Designing a nanobody against a Lachnospiraceae amidohydrolase

The target is an amidohydrolase family protein from Lachnospiraceae, possibly a single domain of it.

Target sequence: MFWKICEIAAEVSLPLQCHTGMGQVIDTNILQLNNVIKNNPETKFVLLHCGFPWVDDLFSIVDGYPNLYPDLTWLPILSYTASKRVMHQLIEMSQIDKICWGCDTWTVEESYGSLLEFRFSLCSVLREKIEDGYLSVNNAKDIIDKILFDNAGKIYV

Starting nanobody, numbered sequentially along the chain: EVQLQASGGGLVQAGGSLRLSCAASRSIDDAFFLGWYRQAPGKQRELVASILMHDYLIYPDSVKGRFAISRDNAENTVYLQMNSLKPEDTAVYYCNTAYLRRGEFWGQGTQVTVSS

Co-folded model of the target and the binder:
Amino acid sequence: MFWKICEIAAEVSLPLQCHTGMGQVIDTNILQLNNVIKNNPETKFVLLHCGFPWVDDLFSIVDGYPNLYPDLTWLPILSYTASKRVMHQLIEMSQIDKICWGCDTWTVEESYGSLLEFRFSLCSVLREKIEDGYLSVNNAKDIIDKILFDNAGKIYV
Amino acid sequence: EVQLQASGGGLVQAGGSLRLSCAASRSIDDAFFLGWYRQAPGKQRELVASILMHDYLIYPDSVKGRFAISRDNAENTVYLQMNSLKPEDTAVYYCNTAYLRRGEFWGQGTQVTVSS
């Protein structure tokens, strides 16, 4: 049954959104999806909440699967520190093309709250990397354009 | 579509000041990047001032302390105050904005010429 759902999502070119982490169910950490992701390479998997609080699971597999898309829309609201850590490490791992933000948010109220927290977290991360000399201003602008504009078109088209 | 109109350029003697204006056809409240770039003949376009997100002001060392970017959200206008101008500041100055889900937009530019 679930494998058929993955095949259908791939056929209609729609991402499959997976709630991961949050400590609500023992088997919601990202590593529990490894076999599903591995065996469905044509299916796009959007990992809601990045597996919080187990965000290290994301880093263990994100580079190995081109069809994995960490969703950061709500992560800054859940934990400012975790959101910054995930952003820092995804930038360093060259995984910014996979970052999903706001791709499927419908309500204005959800957009405002998540956007404000995400802007604050992202700005803090980029400022730190510019001040450390890791990124140029133009690099940071390109990262913002990808995360807040370009990626949505590539993931959900 | 966002249209940007840059103005305020002109001829000024070294040590002088100019204030550039960039009027936007859309509210700048929700822009995540507001910037001024310049391009001298035969050179690549370079950043000279920016506001990243709400309040992160960034200047290259070549203009730091002499140039100041600011915004007037009520007038949908971005400003560049240029003080202590030098002949090497001579260029066409372009304003730039970026918006969530709309992308990036550029003005046509305004010429600044600093005579020695």
């Amino acid at each position: 049954m679930f494998w058929k759902i993955c095949e259908i999502a791939a056929e209609v070119s729609l991402p499959l959104q997976c709630h991961t982490g949050m400590g609500q169910v023992i088997d919601t950490n990202i590593l529990q999806l490894n076999n599903v992701i591995k065996n469905n390479p044509e299916t796009k998997f959007v990992l809601l909440h990045c597996g919080f609080p187990w965000v290290d699971d994301l880093f263990s597999i994100v580079d190995g699967y081109p069809n994995l898309y960490p969703d950061l829309t709500w992560l800054p609201i859940l934990s400012y520190t975790a959101s910054k850590r995930v952003m820092h490490q995804l930038i360093e791992m060259s995984q910014i093309d996979k970052i999903c933000w706001g791709c499927d948010t419908w309500t204005v109220e959800e957009s405002y709250g998540s956007l404000l927290e995400f802007r604050f977290s992202l700005c803090s991360v980029l400022r730190e990397k510019i001040e450390d000399g890791y990124l140029s201003v133009n690099n940071a602008k390109d990262i913002i354009d990808k995360i807040l504009f370009d990626n949505a078109g590539k993931i959900y088209v | 579509e966002v249209q940007l109109q840059a103005s305020g350029g002109g001829l000024v003697q070294a040590g002088g000041s100019l204030r550039l204006s960039c009027a936007a056809s859309r509210s700048i409240d929700d822009a995540f990047f507001l910037g001024w770039y310049r391009q001298a003949p035969g050179k690549q376009r370079e950043l000279v001032a920016s506001i990243l997100m709400h309040d992160y002001l960034i200047y290259p060392d070549s203009v730091k302390g002499r140039f100041a970017i600011s915004r007037d959200n009520a007038e949908n206008t971005v400003y560049l105050q240029m003080n202590s101008l030098k002949p090497e500041d001579t260029a066409v100055y372009y304003c730039n904005t970026a918006y969530l889900r709309r992308g990036e937009f550029w003005g046509q530019g305004t010429q600044v010429t600093v005579s020695s």

All structures and binding effects described here are computed, with none measured.

1. Problem: The binder's M53, in CDR2, packs against target R119, L122, C123 and I144, while its E104, in CDR3, forms a salt bridge with target K141 close to the like-charged D145. What do M53R and E104D do together? Solution: The pair is predicted to weaken binding, and no reliable pose emerges. Arginine may be unwelcome among hydrophobic residues and beside target R119, or the shorter aspartate may reach K141 poorly. Neither substitution can be blamed individually.

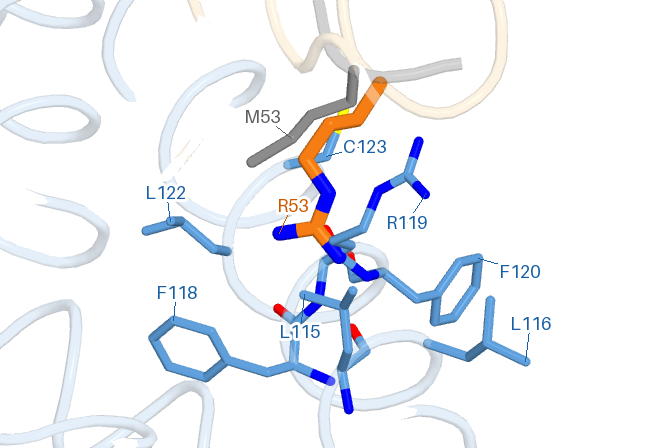
M53R overlaid on the earlier design's pose, with the old side chain in gray, the new one in orange and target residues, including R119, L122 and C123, in blue. Each close-up shows one of several predicted models, with close polar atoms joined by dashes; the description keeps to bonds found in a majority of the models.

2. Problem: The binder's Y99, in CDR3, makes no lasting contact with the target. Does Y99L matter? Solution: It is predicted to strengthen binding, and this candidate becomes the running best. Leucine makes no lasting contact either, so the interface does not explain the gain. An effect on the shape of the loop is one possibility.

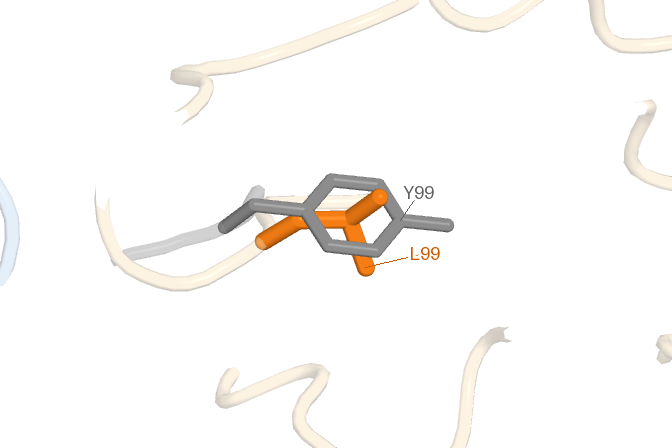
Y99L, with no target residue near enough to be drawn.

3. Problem: The binder's I58, in CDR2, rests against target V137, and its L100, in CDR3, against target L115 and L148. How does a candidate with I58K and L100F fare? Solution: Predicted binding strengthens, and both substitutions are carried forward. K58 touches target I130 as well as V137, F100 adds target W101 to the leucines, and the binder's Y56 now packs against target E131. Lysine's long hydrocarbon stem can lie on a hydrophobic surface while its charge stays in water, and phenylalanine offers a broad nonpolar face. The wider packing may explain the gain, though the credit cannot be divided.

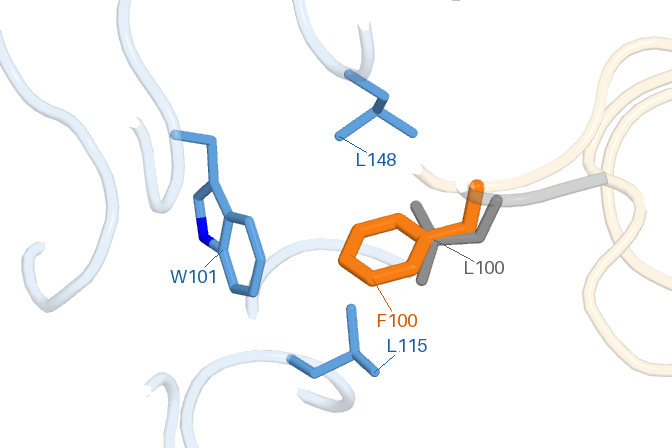
L100F with target W101, L115 and L148.

4. Problem: In CDR2, the binder's D55 forms a salt bridge with target R127. What follows from D55F, which exchanges the acid for an aromatic ring? Solution: Binding is predicted to weaken sharply, and the complex has no dependable pose. Phenylalanine cannot supply a negative charge and needs much more room. Since this is the only substitution, the result suggests that a small acidic partner for R127 is important.

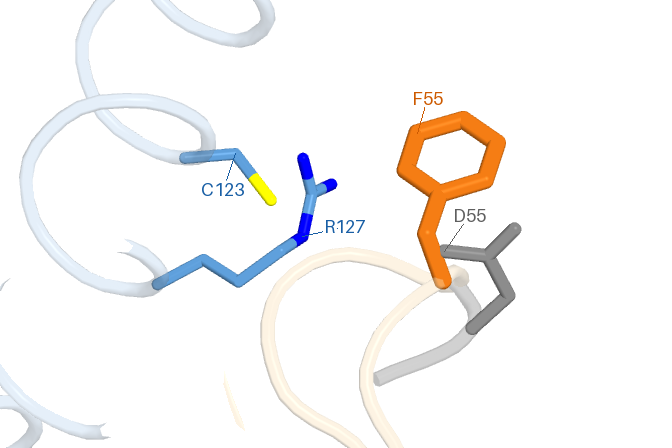
D55F beside target C123 and R127.

5. Problem: The binder's Y56, in CDR2, packs against target R127, I130 and E131 and hydrogen-bonds to E131. Its G103, in CDR3, only grazes target D145 and F149. What is the effect of Y56F with G103K? Solution: This candidate is predicted to weaken binding and is set aside. F56 keeps the packing but loses the hydrogen bond, K103 lies against target F149, and the binder's L52 loses contact with target I144. The missing hydroxyl could matter, but so could replacing a flexible glycine in CDR3, and this candidate cannot separate the two.

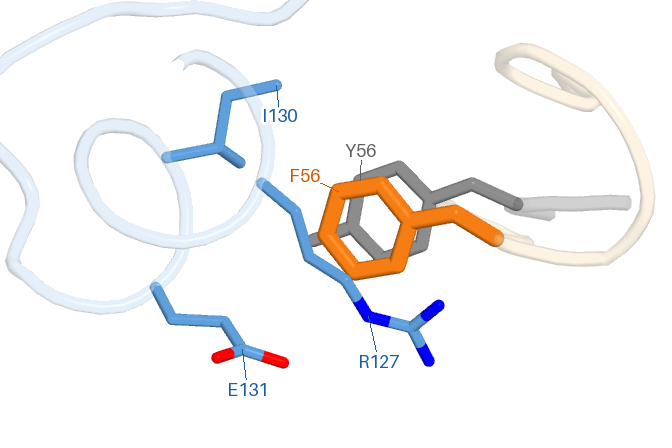
Y56F with target R127, I130 and E131.

6. Problem: The binder's E104 pairs with target K141, although target D145 places another negative charge nearby. What happens with the neutral side chain of E104Y? Solution: The prediction is for much weaker binding, with no trustworthy pose. The salt bridge is probably worth more than any relief from repulsion, and the bulky ring may also fit badly. Together with the earlier candidate containing E104D, this points toward keeping glutamate.

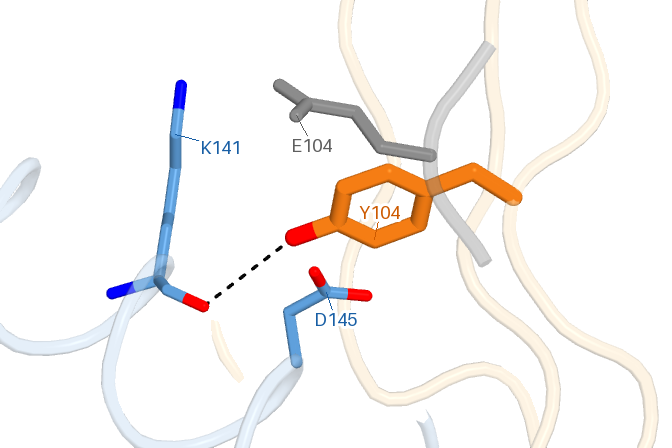
E104Y near target K141 and D145.

7. Problem: The running best has tyrosine at binder position 56, lying across target R127, I130 and E131 and hydrogen-bonding to E131. What does removing the side chain with Y56G do? Solution: It is predicted to weaken binding greatly, and the binder cannot be placed with confidence. Glycine gives up both ring and hydroxyl and loosens the backbone. The likely cost is the lost cover over this stretch of target helix.

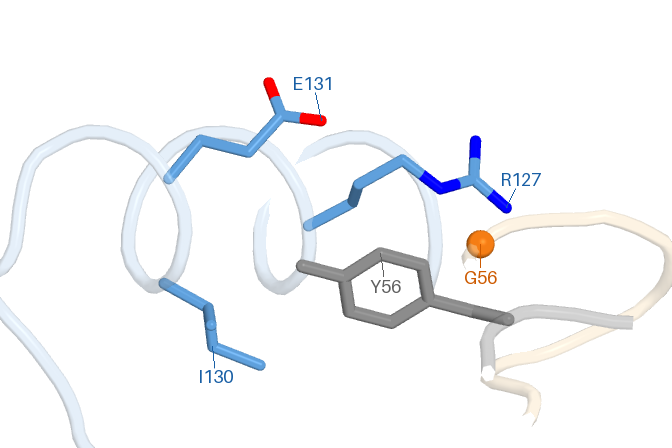
Y56G with target R127, I130 and E131.

8. Problem: The binder's Y56 contacts a basic, a hydrophobic and an acidic target residue in R127, I130 and E131, while its R102, in CDR3, just brushes target F149. How do Y56D and R102I fare together? Solution: Predicted binding weakens steeply, and no convincing pose is found. Aspartate might attract R127, but it would cover I130 poorly and could repel E131. Losing the ring fits the Y56G result, although R102I may contribute too.

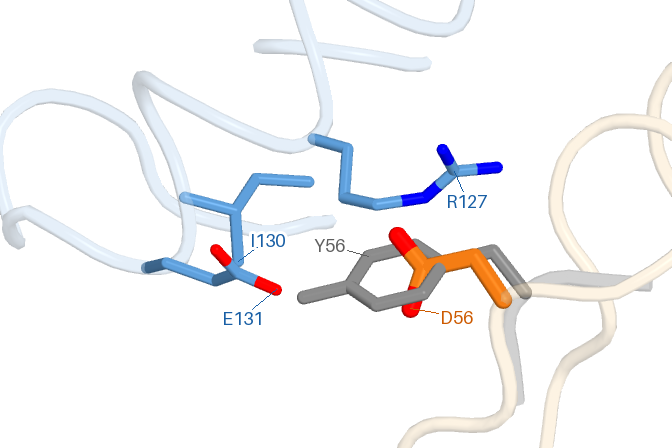
Y56D with target R127, I130 and E131.

9. Problem: The binder's L52, in CDR2, packs against target A140 and I144. What comes of L52K? Solution: A large weakening of binding is predicted, and the pose becomes uncertain. Leucine's partners here are nonpolar, so lysine probably brings a charge into a sheltered spot with nothing to balance it. The lysine accepted at position 58 may have easier access to water.

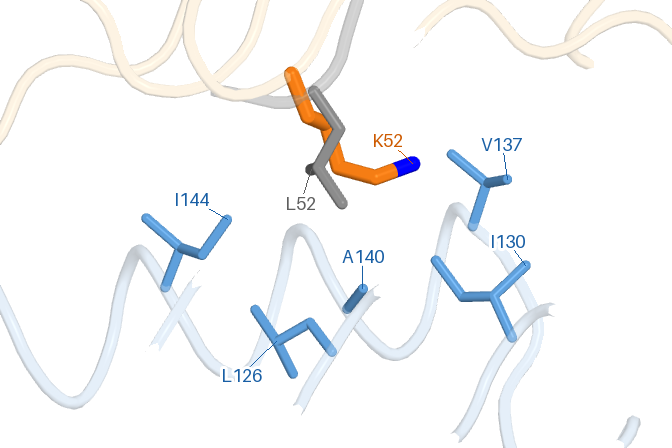
L52K overlaid on the earlier design's pose, among target L126, I130, V137, A140 and I144.

10. Problem: The binder's H54, in CDR2, packs against and hydrogen-bonds to target R119, and its Y56 still lies on target R127, I130 and E131 with a hydrogen bond to E131. What do H54P and Y56F do in combination? Solution: They are predicted to strengthen binding, and both enter the running best. P54 makes no persistent target contact, while F56 keeps the ring's packing without the hydrogen bond. In CDR1, the binder's D29 gains a backbone hydrogen bond to target R119, and its F32 gains target L115 and F118. Meanwhile, binder Y37 loses its hydrogen bond to target K141, binder L52 leaves target I144, and binder M53 leaves target L122. Proline may reshape CDR2 and let the binder settle differently, though its effect is not isolated. The hydroxyl at position 56 appears dispensable in this setting.

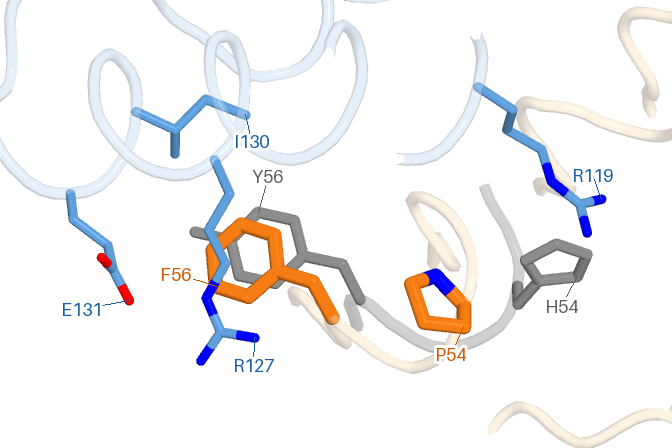
H54P and Y56F with target R119, R127, I130 and E131.

11. Problem: The binder's F32 now nestles among target L115, F118, R119, L122, C123, I144 and L148, and its L52 lies against target C123, L126 and R127. What is the result of F32W with L52D? Solution: The pair is predicted to weaken binding severely and yields no reliable pose. Tryptophan may crowd the pocket, and aspartate removes hydrophobic packing even though R127 is close. The latter would agree with L52K, but either substitution could be responsible.

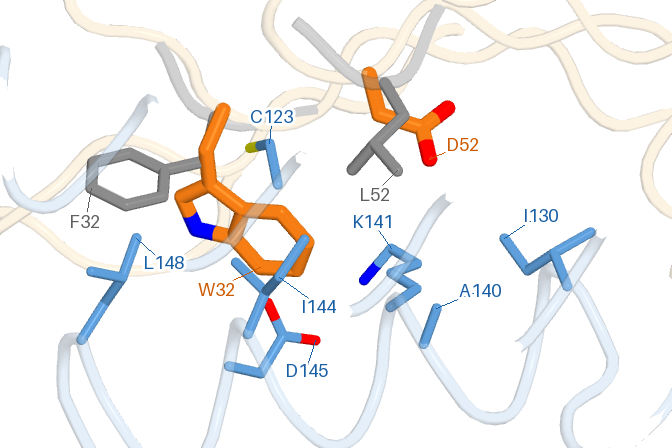
F32W and L52D overlaid on the earlier design's pose, with target residues including C123, I130, I144 and L148.

12. Problem: The binder's D29 makes a backbone hydrogen bond to target R119, and its F100 packs against target W101 and L115. How do D29E and F100P affect the complex? Solution: Binding is predicted to strengthen, so this candidate takes over as the running best. E29 keeps the backbone hydrogen bond, and P100 touches the same residues as phenylalanine did. The contacts therefore leave the gain unexplained. Proline might stiffen CDR3 while remaining nonpolar, but D29E could equally play a part.

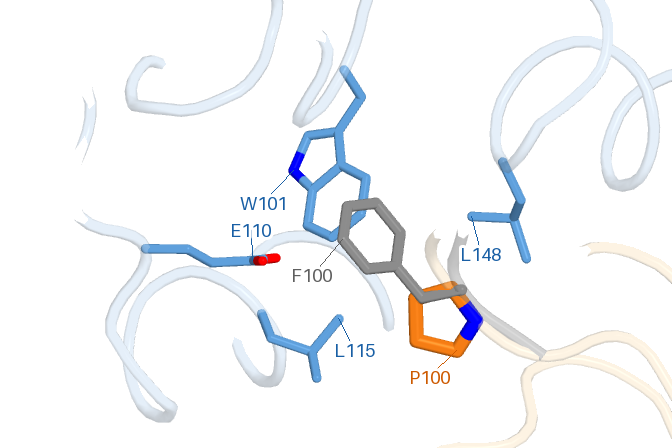
F100P with target W101, E110, L115 and L148.

13. Problem: The binder's L52 contacts target C123, L126 and R127. What happens with L52V, which keeps the side chain hydrophobic but shortens it? Solution: Predicted binding is far weaker, with no well-defined pose. Valine branches next to the backbone and probably cannot reach the surface that leucine fills. Hydrophobic character alone seems insufficient here.

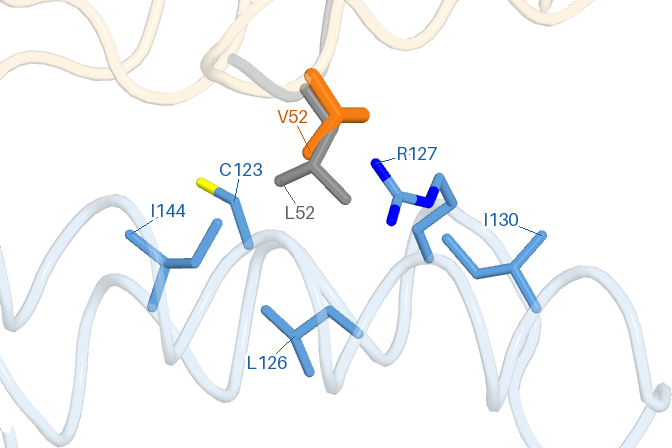
L52V with target C123, L126, R127, I130 and I144.

14. Problem: The binder's F56 spreads its ring over target R127, I130 and E131. How does F56A compare? Solution: It is predicted to weaken binding substantially, and the placement of the binder is uncertain. Alanine is nonpolar and less flexible than glycine, yet it also fares poorly. The feature shared by the tolerated residues, tyrosine and phenylalanine, is a ring, which probably supplies the necessary surface.

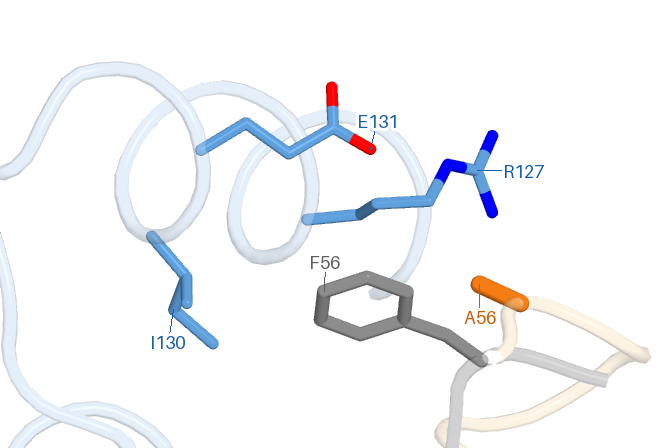
F56A with target R127, I130 and E131.

15. Problem: The running best retains L52 against target C123, L126 and R127. What does the substitution L52G do? Solution: Once again binding is predicted to weaken markedly, without a credible pose. Glycine probably leaves a gap and makes CDR2 more mobile. Taken with the lysine, aspartate and valine candidates, this suggests a need for both leucine's reach and its nonpolar character.

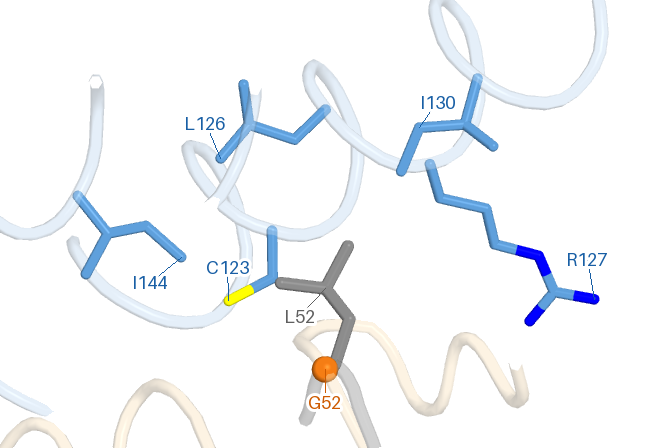
L52G overlaid on the earlier design's pose, with target C123, L126, R127, I130 and I144.

16. Problem: The binder's F32 occupies the largely hydrophobic pocket that includes target L115, F118, L122, I144 and L148. Its A98, in CDR3, lightly touches target K141, I144, D145 and L148. What do the larger side chains of F32W and A98M bring? Solution: They are predicted to weaken binding and are not kept. W32 loses target L115 but holds the other contacts, M98 packs against target K141, I144 and D145, and binder Y37 regains its hydrogen bond to K141. However, binder P100 loses target W101, binder R101 loses its backbone hydrogen bond with target L148, and binder E104 moves away from target D145. The added bulk may push CDR3 out of place, though neither substitution is tested alone.

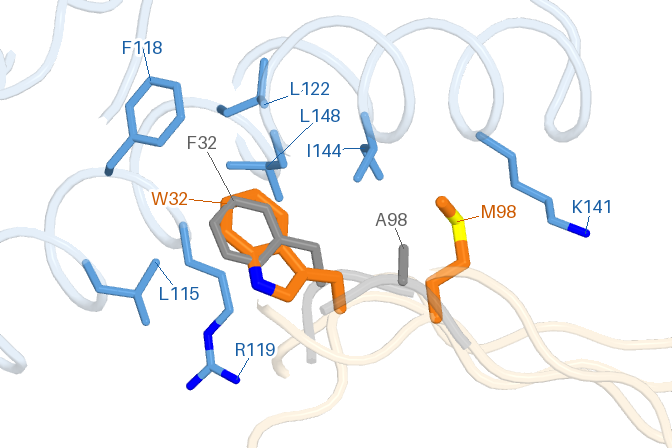
F32W and A98M with target residues including L115, F118, K141, I144 and L148.

The best design overall is candidate 12, which carries D29E, H54P, Y56F, I58K, Y99L and L100P, the last by way of phenylalanine. It is predicted to bind far more strongly than the starting nanobody, with moderate confidence in the modelled interface.

Final sequence: EVQLQASGGGLVQAGGSLRLSCAASRSIEDAFFLGWYRQAPGKQRELVASILMPDFLKYPDSVKGRFAISRDNAENTVYLQMNSLKPEDTAVYYCNTALPRRGEFWGQGTQVTVSS

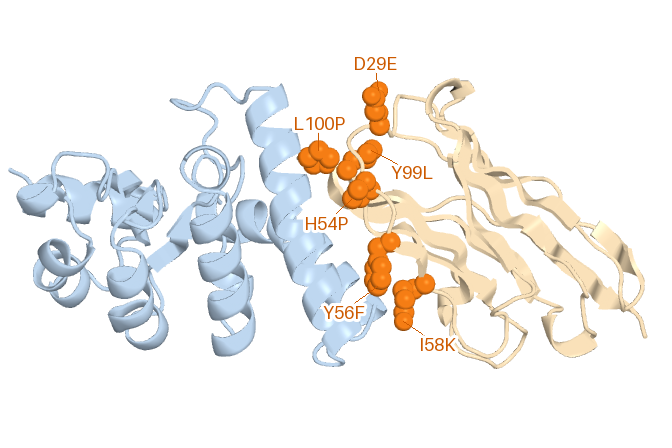
The final complex, with the target in pale blue, the binder in pale orange and side chains that differ from the start as orange spheres.

The predictions favor a binder that fits nonpolar side chains against the target's helices and pairs the charges beside them. Binder F32 fills the pocket around target F118, L122, I144 and L148. Position 52 favors leucine against target C123, L126 and R127, and position 56 an aromatic ring over target R127, I130 and E131. Binder D55 and E104 provide acidic partners for target R127 and K141.

Around this core, binder K58 lies on target I130 and V137, and P100 on target W101 and L115. Binder E29 and A31 make backbone hydrogen bonds to target R119, while binder R101 forms a salt bridge with target E110 and hydrogen-bonds to the backbone of target G102 and L148. Leucine at 99 and proline at 54 appear in favored designs without steady target contacts, perhaps by shaping the loops.

The predictions argue against shrinking or charging positions 52 and 56, and against replacing the acids at 55 and 104 with aromatic rings. Extra bulk at 32, 98 or 103 and arginine at 53 also merit caution, although those were tried only in combination.